Interviewer: The target is S-adenosylmethionine tRNA ribosyltransferase from Actinomycetes: MGLGEEIVDKLAARKPESSICPSDVARDHGDDWRDLMDDVRAAAAELAAAGTVIITQGDREVDMAAAKGPIRIRRGPKWQD

The starting nanobody, numbered sequentially along its chain, is: QVQLVESGGGLVQPGGSLRLSCAASRSIRIFYSIGWYRQAPGKERESVASHTFLRPIEYADSVKGRFTISRDNAKNTVYLQMNSLKPEDTAVYYCTTKRWSRKEPSWGQGTQVTVSS

Here is the predicted structure of the unmutated complex.
Amino acid sequence: MGLGEEIVDKLAARKPESSICPSDVARDHGDDWRDLMDDVRAAAAELAAAGTVIITQGDREVDMAAAKGPIRIRRGPKWQD
Amino acid sequence: QVQLVESGGGLVQPGGSLRLSCAASRSIRIFYSIGWYRQAPGKERESVASHTFLRPIEYADSVKGRFTISRDNAKNTVYLQMNSLKPEDTAVYYCTTKRWSRKEPSWGQGTQVTVSS
């Protein structure tokens, strides 16, 4: 469904070790993309709960709910090939 | 704010088909859940079909095999294909969606479906 699939597609188009930020997905939706940042973050959190992605800050995996500041989204341990 | 407008309802004979449309005022790609509810006179509103991210599509037992929920992202539209319609399917049908960042669903105004001889 929508944004969750877009996160997966963005990561799949990059090398396995690559990351994206929420704005990389949100900006695909036009000039009001900032309004979608919370939607993308929520979609990423749901994917992280499923193990499909992980949320990182620098070298550390973090919980989206506890994270302060910018985050990166990466392929997770249950990423399907 | 997301506005939803249902259309495609009407009067149809038993055994007939209708396709309901739900046009959204924003990209439907922002929804993690889409669904259809219906309410017949004197009855409570009930879920008919729903699709939530990472979950199978769910249908009410009474419509399984006859109804199909779908979407067209390019047209920002959600559909309910209703086949083999029965008088018991007579109701006002409502489109509903849930956006990732919002707890409360959005609802359309409803469209009347009447299945009668």
């Amino acid at each position: 469904m929508g944004l969750g699939e877009e996160i997966v597609d963005k990561l799949a188009a990059r090398k396995p070790e690559s990351s994206i930020c929420p704005s990389d997905v949100a900006r695909d939706h036009g000039d009001d993309w900032r309004d979608l940042m919370d939607d993308v973050r929520a979609a990423a959190a749901e994917l992280a709960a499923a193990g499909t992605v992980i949320i990182t800050q620098g070298d550390r995996e973090v919980d989206m709910a506890a994270a302060k500041g910018p985050i990166r989204i990466r392929r997770g341990p249950k990423w399907q090939d | 704010q997301v506005q939803l407008v249902e259309s495609g309802g009407g009067l149809v004979q038993p055994g007939g088909s209708l396709r309901l449309s739900c046009a959204a005022s924003r990209s439907i790609r922002i929804f993690y859940s889409i669904g259809w509810y219906r309410q017949a006179p004197g009855k409570e509103r009930e879920s008919v079909a729903s699709h939530t991210f990472l979950r199978p599509i769910e249908y009410a037992d009474s419509v399984k095999g006859r109804f199909t929920i779908s979407r067209d992202n390019a047209k920002n539209t959600v559909y309910l294909q209703m086949n083999s319609l029965k008088p018991e399917d007579t109701a006002v049908y409502y489109c509903t969606t849930k956006r990732w960042s919002r707890k409360e669903p959005s609802w359309g105004q409803g469209t009347q479906v009447t299945v009668s001889s």

Designer: All structures and outcomes here are computed predictions, untested by experiment.

Interviewer: What happens with R99K+S101N in the binder's CDR3?

Designer: That candidate is predicted to bind far worse. In the starting design, R99 forms salt bridges with the target's D35 and D39, while S101 hydrogen-bonds to D39. The mutant cannot be placed reliably. Keeping the charge and polarity is apparently insufficient, though either mutation could be responsible.

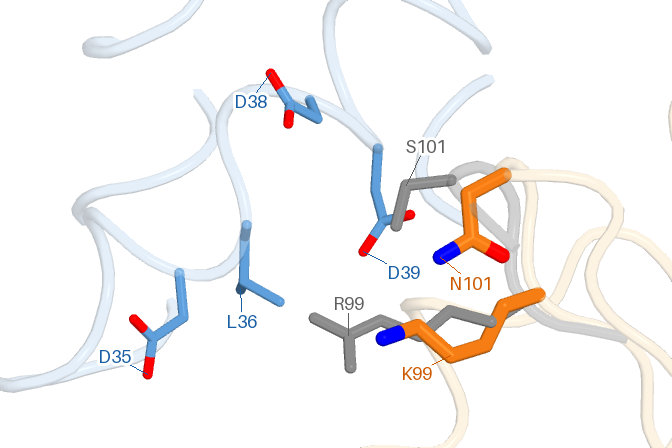
R99K+S101N near target D35, L36, D38 and D39, with old side chains gray, new ones orange and target residues blue. Throughout, dashed lines are the polar contacts of just the one model drawn; the discussion ignores those that don't recur across predictions.

Interviewer: And F53D+W100Y, in CDR2 and CDR3?

Designer: The pair outperforms the start in silico and becomes the current lead. F53 rests against the target's M1, G4 and L47, whereas D53 hydrogen-bonds to the backbone of G2 and G4. Aspartate plausibly caps the exposed amides where the target's first helix begins. Y100 keeps tryptophan's contacts with target L3, D39 and A43 and adds hydrogen bonds to the L3 and G4 backbone. Neither mutation can be credited alone.

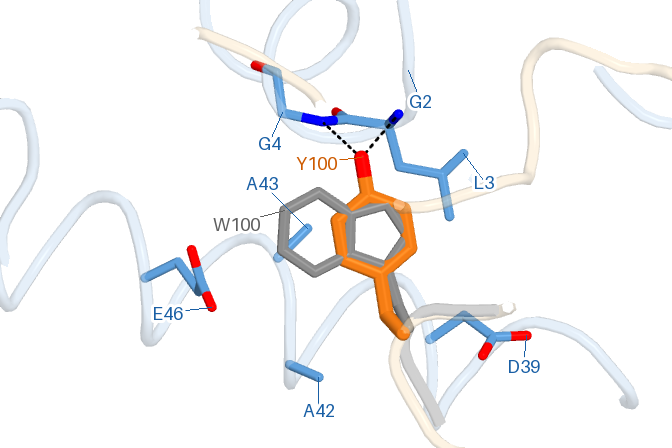
W100Y among target G2, L3, G4, D39, A42, A43 and E46.

Interviewer: What does H51M do in CDR2?

Designer: It performs about the same in silico, so the current lead keeps H51. Histidine lies against the target's M1, and methionine only grazes it, suggesting that this contact contributes little.

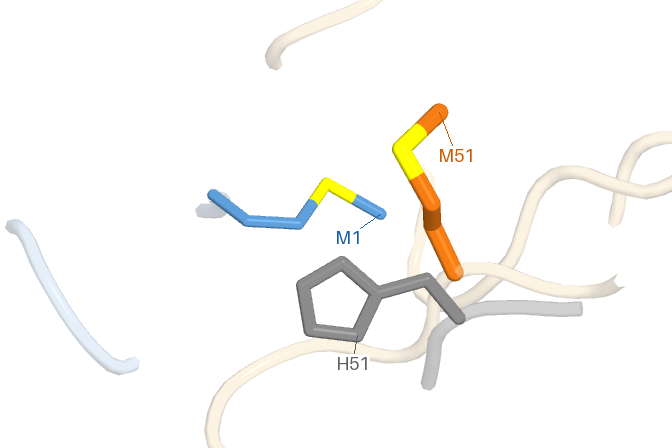
H51M beside target M1.

Interviewer: How about R55G+R102S, in CDR2 and CDR3?

Designer: Predicted binding is essentially unchanged, and neither mutation is kept. R55 only brushes the target's E46, while R102 has a salt bridge with target D35. Neither replacement makes lasting contact, and the binder's R99 also loses its bridge to D35. Those charge pairs seem dispensable here.

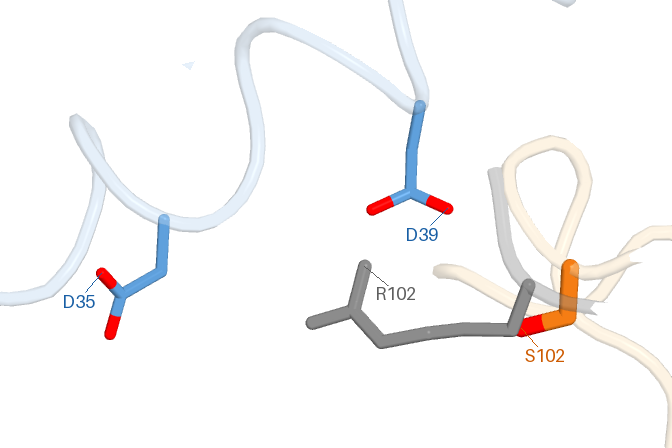
R102S with target D35 and D39.

Interviewer: What about D53Y?

Designer: It is predicted to impair binding relative to the current lead. Tyrosine still hydrogen-bonds to the target's backbone, but at G4 and E5 instead of G2 and G4. The binder's L54 also loses touch with target L47. A bulky, neutral ring probably fits the helix start less well than a compact carboxylate.

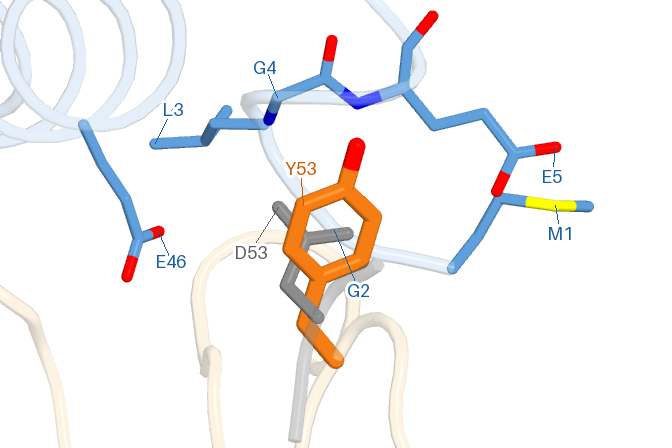
D53Y with target M1 through E5 and E46.

Interviewer: How does Y32N in CDR1 fare?

Designer: It is predicted to bind about as well as the current lead, which stays. Y32 leans on the target's E46, whereas asparagine makes only glancing contact with M1 and E46. The ring appears to offer little net benefit.

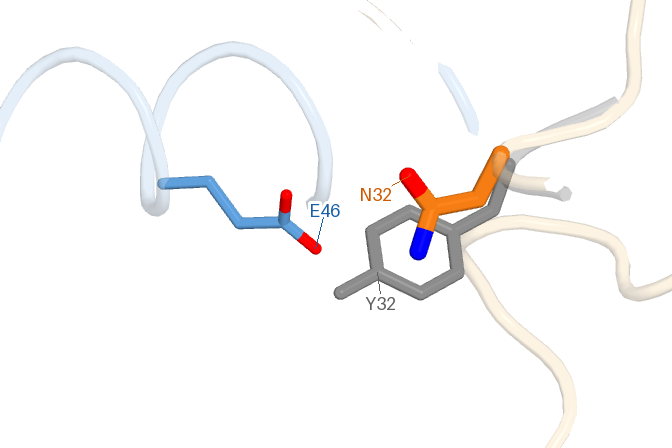
Y32N beside target E46.

Interviewer: What comes of Y100R?

Designer: This candidate underperforms badly in silico. Y100 fits against the target's L3, D39 and A43, and with arginine no dependable complex emerges. Nearby acids might seem to invite a positive charge, but leucine and alanine probably make this spot better suited to a ring.

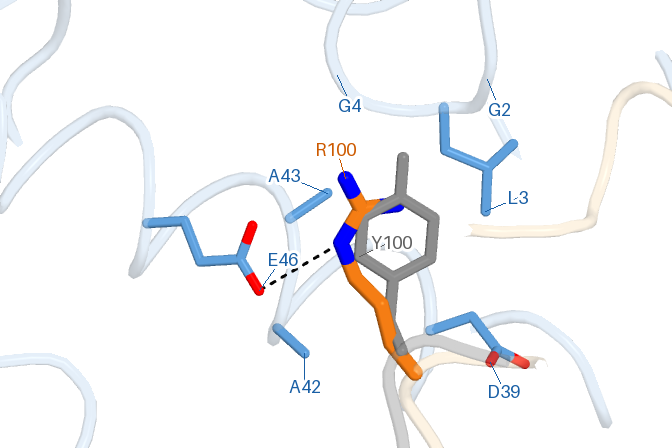
Y100R among target G2, L3, G4, D39, A42, A43 and E46.

Interviewer: And D53L?

Designer: It is predicted to bind much worse, with no trustworthy placement on the target. Leucine resembles aspartate in shape, but its side chain cannot hydrogen-bond to the backbone of target G2 and G4. Losing those bonds is a likely cost, although the starting design docks with nonpolar F53.

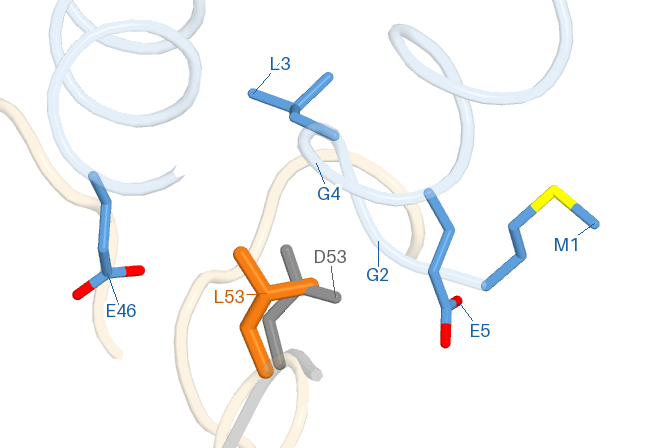
D53L with target M1 through E5 and E46.

Interviewer: What is the result for Y100D?

Designer: The mutation is predicted to impair binding. The ring's contacts with target L3 and A43 disappear, and a negative charge now sits close to target D39. The binder's R26 and R99 also lose their salt bridges with D35. Lost packing and repulsion probably both contribute.

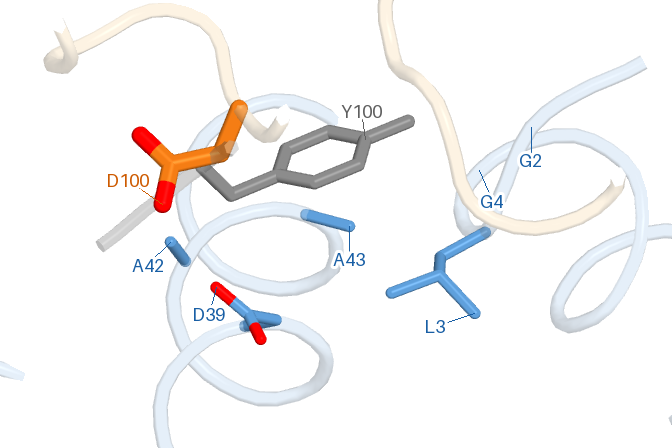
Y100D among target G2, L3, G4, D39, A42 and A43.

Interviewer: Suppose we take R29I+Y100F, in CDR1 and CDR3?

Designer: That underperforms the current lead in silico. I29 keeps the backbone hydrogen bond to target L3 but gives up arginine's salt bridge with target E6. F100 still touches L3, D39 and A43, without tyrosine's hydrogen bonds. Both positions retain packing and lose polar contacts, so the cost cannot be assigned to either.

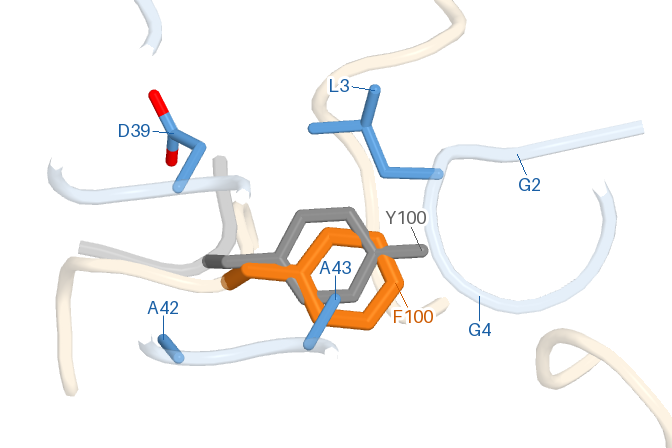
Y100F among target G2, L3, G4, D39, A42 and A43.

Interviewer: What about S33I+D53I, in CDR1 and CDR2?

Designer: Predicted binding is far worse, and the binder's position becomes uncertain. S33 has only a faint contact with target M1, while D53 supplies hydrogen bonds that an isoleucine side chain cannot. The leucine result makes position 53 the likelier cause, though I33 may contribute.

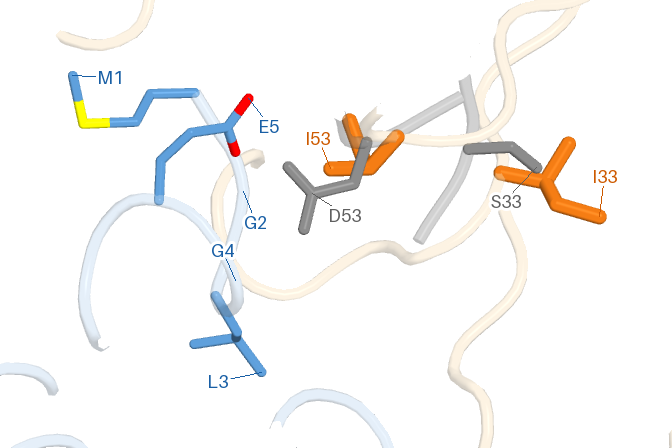
S33I+D53I with target M1 through E5.

Interviewer: How does D53H compare?

Designer: It also underperforms sharply in silico, yielding no credible docking arrangement. Histidine can form hydrogen bonds, but it lacks the shape and negative charge with which aspartate meets target G2 and G4. Polarity alone does not seem enough.

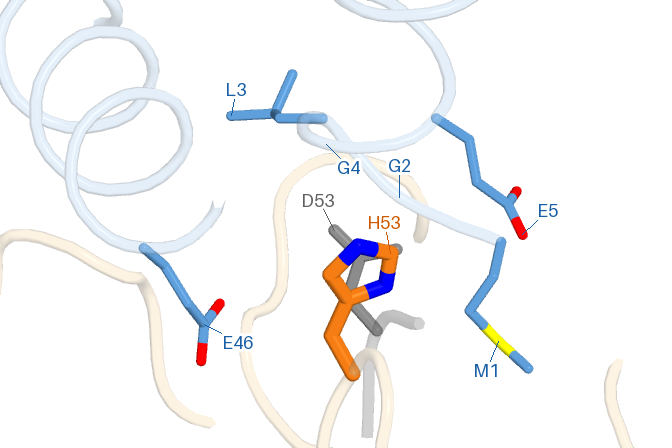
D53H with target M1 through E5 and E46.

Interviewer: And I30L+D53K, in CDR1 and CDR2?

Designer: Together they are predicted to impair binding severely. In the current lead, I30 nestles against the target's H29 and L36, and D53 holds the helix start. The mutant has no reliable fit. Reversing a charge is more drastic than swapping isoleucine for leucine, but this candidate cannot separate the effects.

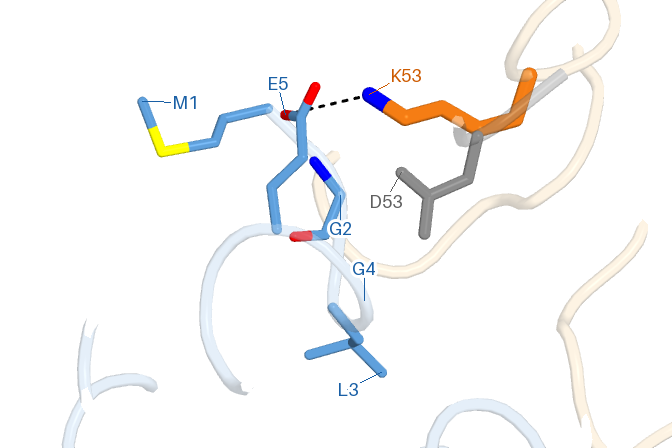
D53K from the double mutant, with target M1 through E5.

Interviewer: What does D53K do alone?

Designer: It too is predicted to bind far worse, again without a dependable placement, so the drop does not require I30L. The start of a helix carries a partial positive charge and offers hydrogen-bond donors, which probably makes lysine a poor partner despite the nearby target E5.

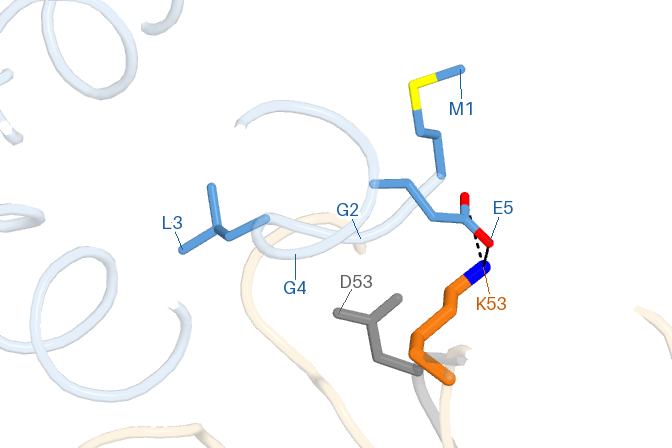
D53K alone, with target M1 through E5.

Interviewer: How about S27K+D53E, also in CDR1 and CDR2?

Designer: This candidate is predicted to bind worse. K27 hydrogen-bonds to the backbone of target H29, which serine hardly reaches. E53 bonds to the target backbone from G2 through E5, but lies near E5's like charge, and the binder's I30, Y32 and H51 lose contacts. The longer acid may shift the loops, although K27 could also be responsible. Extra hydrogen bonds do not guarantee a better prediction.

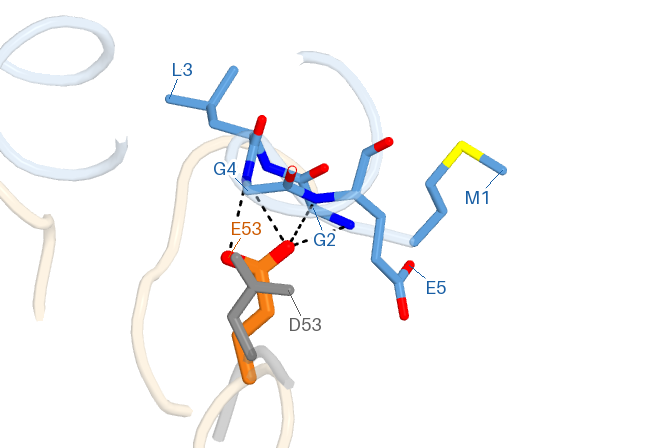
D53E with target M1 through E5.

Interviewer: What happens with Y32L?

Designer: It outperforms the current lead by a wide margin in silico and takes its place. Leucine only skims target M1 and E46, so its own contacts do not explain the gain. Elsewhere in the binder, I30 now reaches target L3, and D53 adds hydrogen bonds to the L3 and E5 backbone. Y100 loses its bonds to L3 and G4, and R102 its bridge to D35. Since asparagine makes no real difference, removing the ring is not enough. Leucine's nonpolar bulk may help the loops settle.

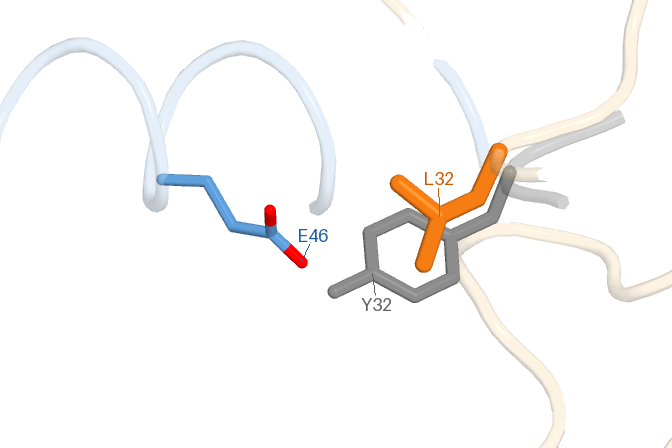
Y32L beside target E46.

Interviewer: And I30P in CDR1?

Designer: It is predicted to improve binding further, and this candidate becomes the current lead. Proline preserves isoleucine's contacts with target L3, H29 and L36, and its backbone gains a hydrogen bond to the backbone of L3. Some contacts fade elsewhere, including the binder's L54 with target L47. Proline's rigidity may hold CDR1 in a suitable shape.

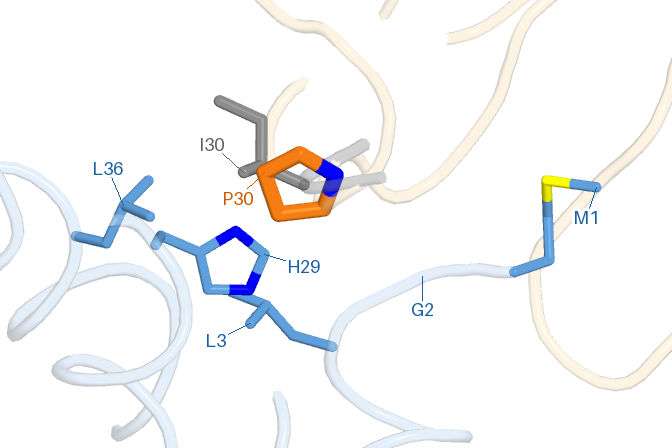
I30P with target M1, G2, L3, H29 and L36.

Interviewer: What does Y100S do?

Designer: It is predicted to bind far worse, and no convincing complex forms. In the current lead, Y100 spans the target's L3, D39, A42, A43 and E46. Serine keeps a hydroxyl but is much too small to cover that surface, which again points to the ring's importance.

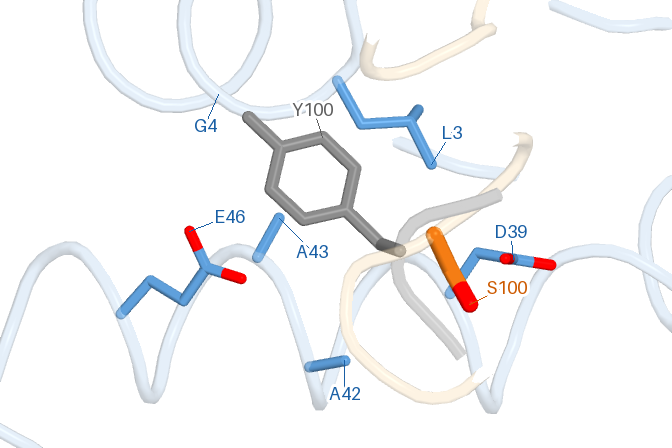
Y100S laid onto the earlier design's pose, with target L3, G4, D39, A42, A43 and E46.

Interviewer: Which design is best overall?

Designer: The one carrying I30P+Y32L+F53D+W100Y, which has a confidently modelled interface and is predicted to bind far better than the start: QVQLVESGGGLVQPGGSLRLSCAASRSIRPFLSIGWYRQAPGKERESVASHTDLRPIEYADSVKGRFTISRDNAKNTVYLQMNSLKPEDTAVYYCTTKRYSRKEPSWGQGTQVTVSS

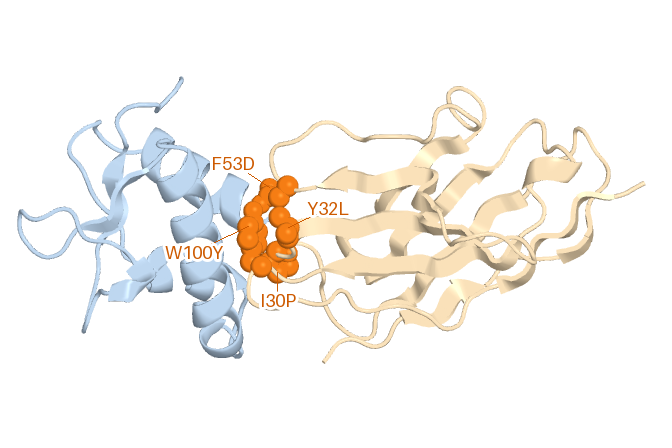
The final complex, with the target pale blue, the binder pale orange and side chains that differ from the start as orange spheres.

Interviewer: So what does this target want from a binder?

Designer: The predictions favor aspartate at binder position 53, facing the backbone of target G2 through E5, and an aromatic ring at 100, with tyrosine in the best design, covering target L3 and the helix around A43. In CDR1 they favor proline at 30, against target L3, H29 and L36, and leucine at 32, probably for an indirect effect.

Around that core, the best model pairs the binder's R26 and R99 with target D35, R99 and S101 with D39, and R29 with E6. Those residues are worth keeping, though none is mutated alone. Binder positions 51, 55 and 102 look more tolerant.

The predictions disfavor replacing D53 with an aliphatic, aromatic or positive side chain, and even glutamate is doubtful. They also disfavor small or charged residues at 100. The target surface is acidic, yet positive charge at either position fares badly, so the local backbone and shape appear to matter more than overall charge.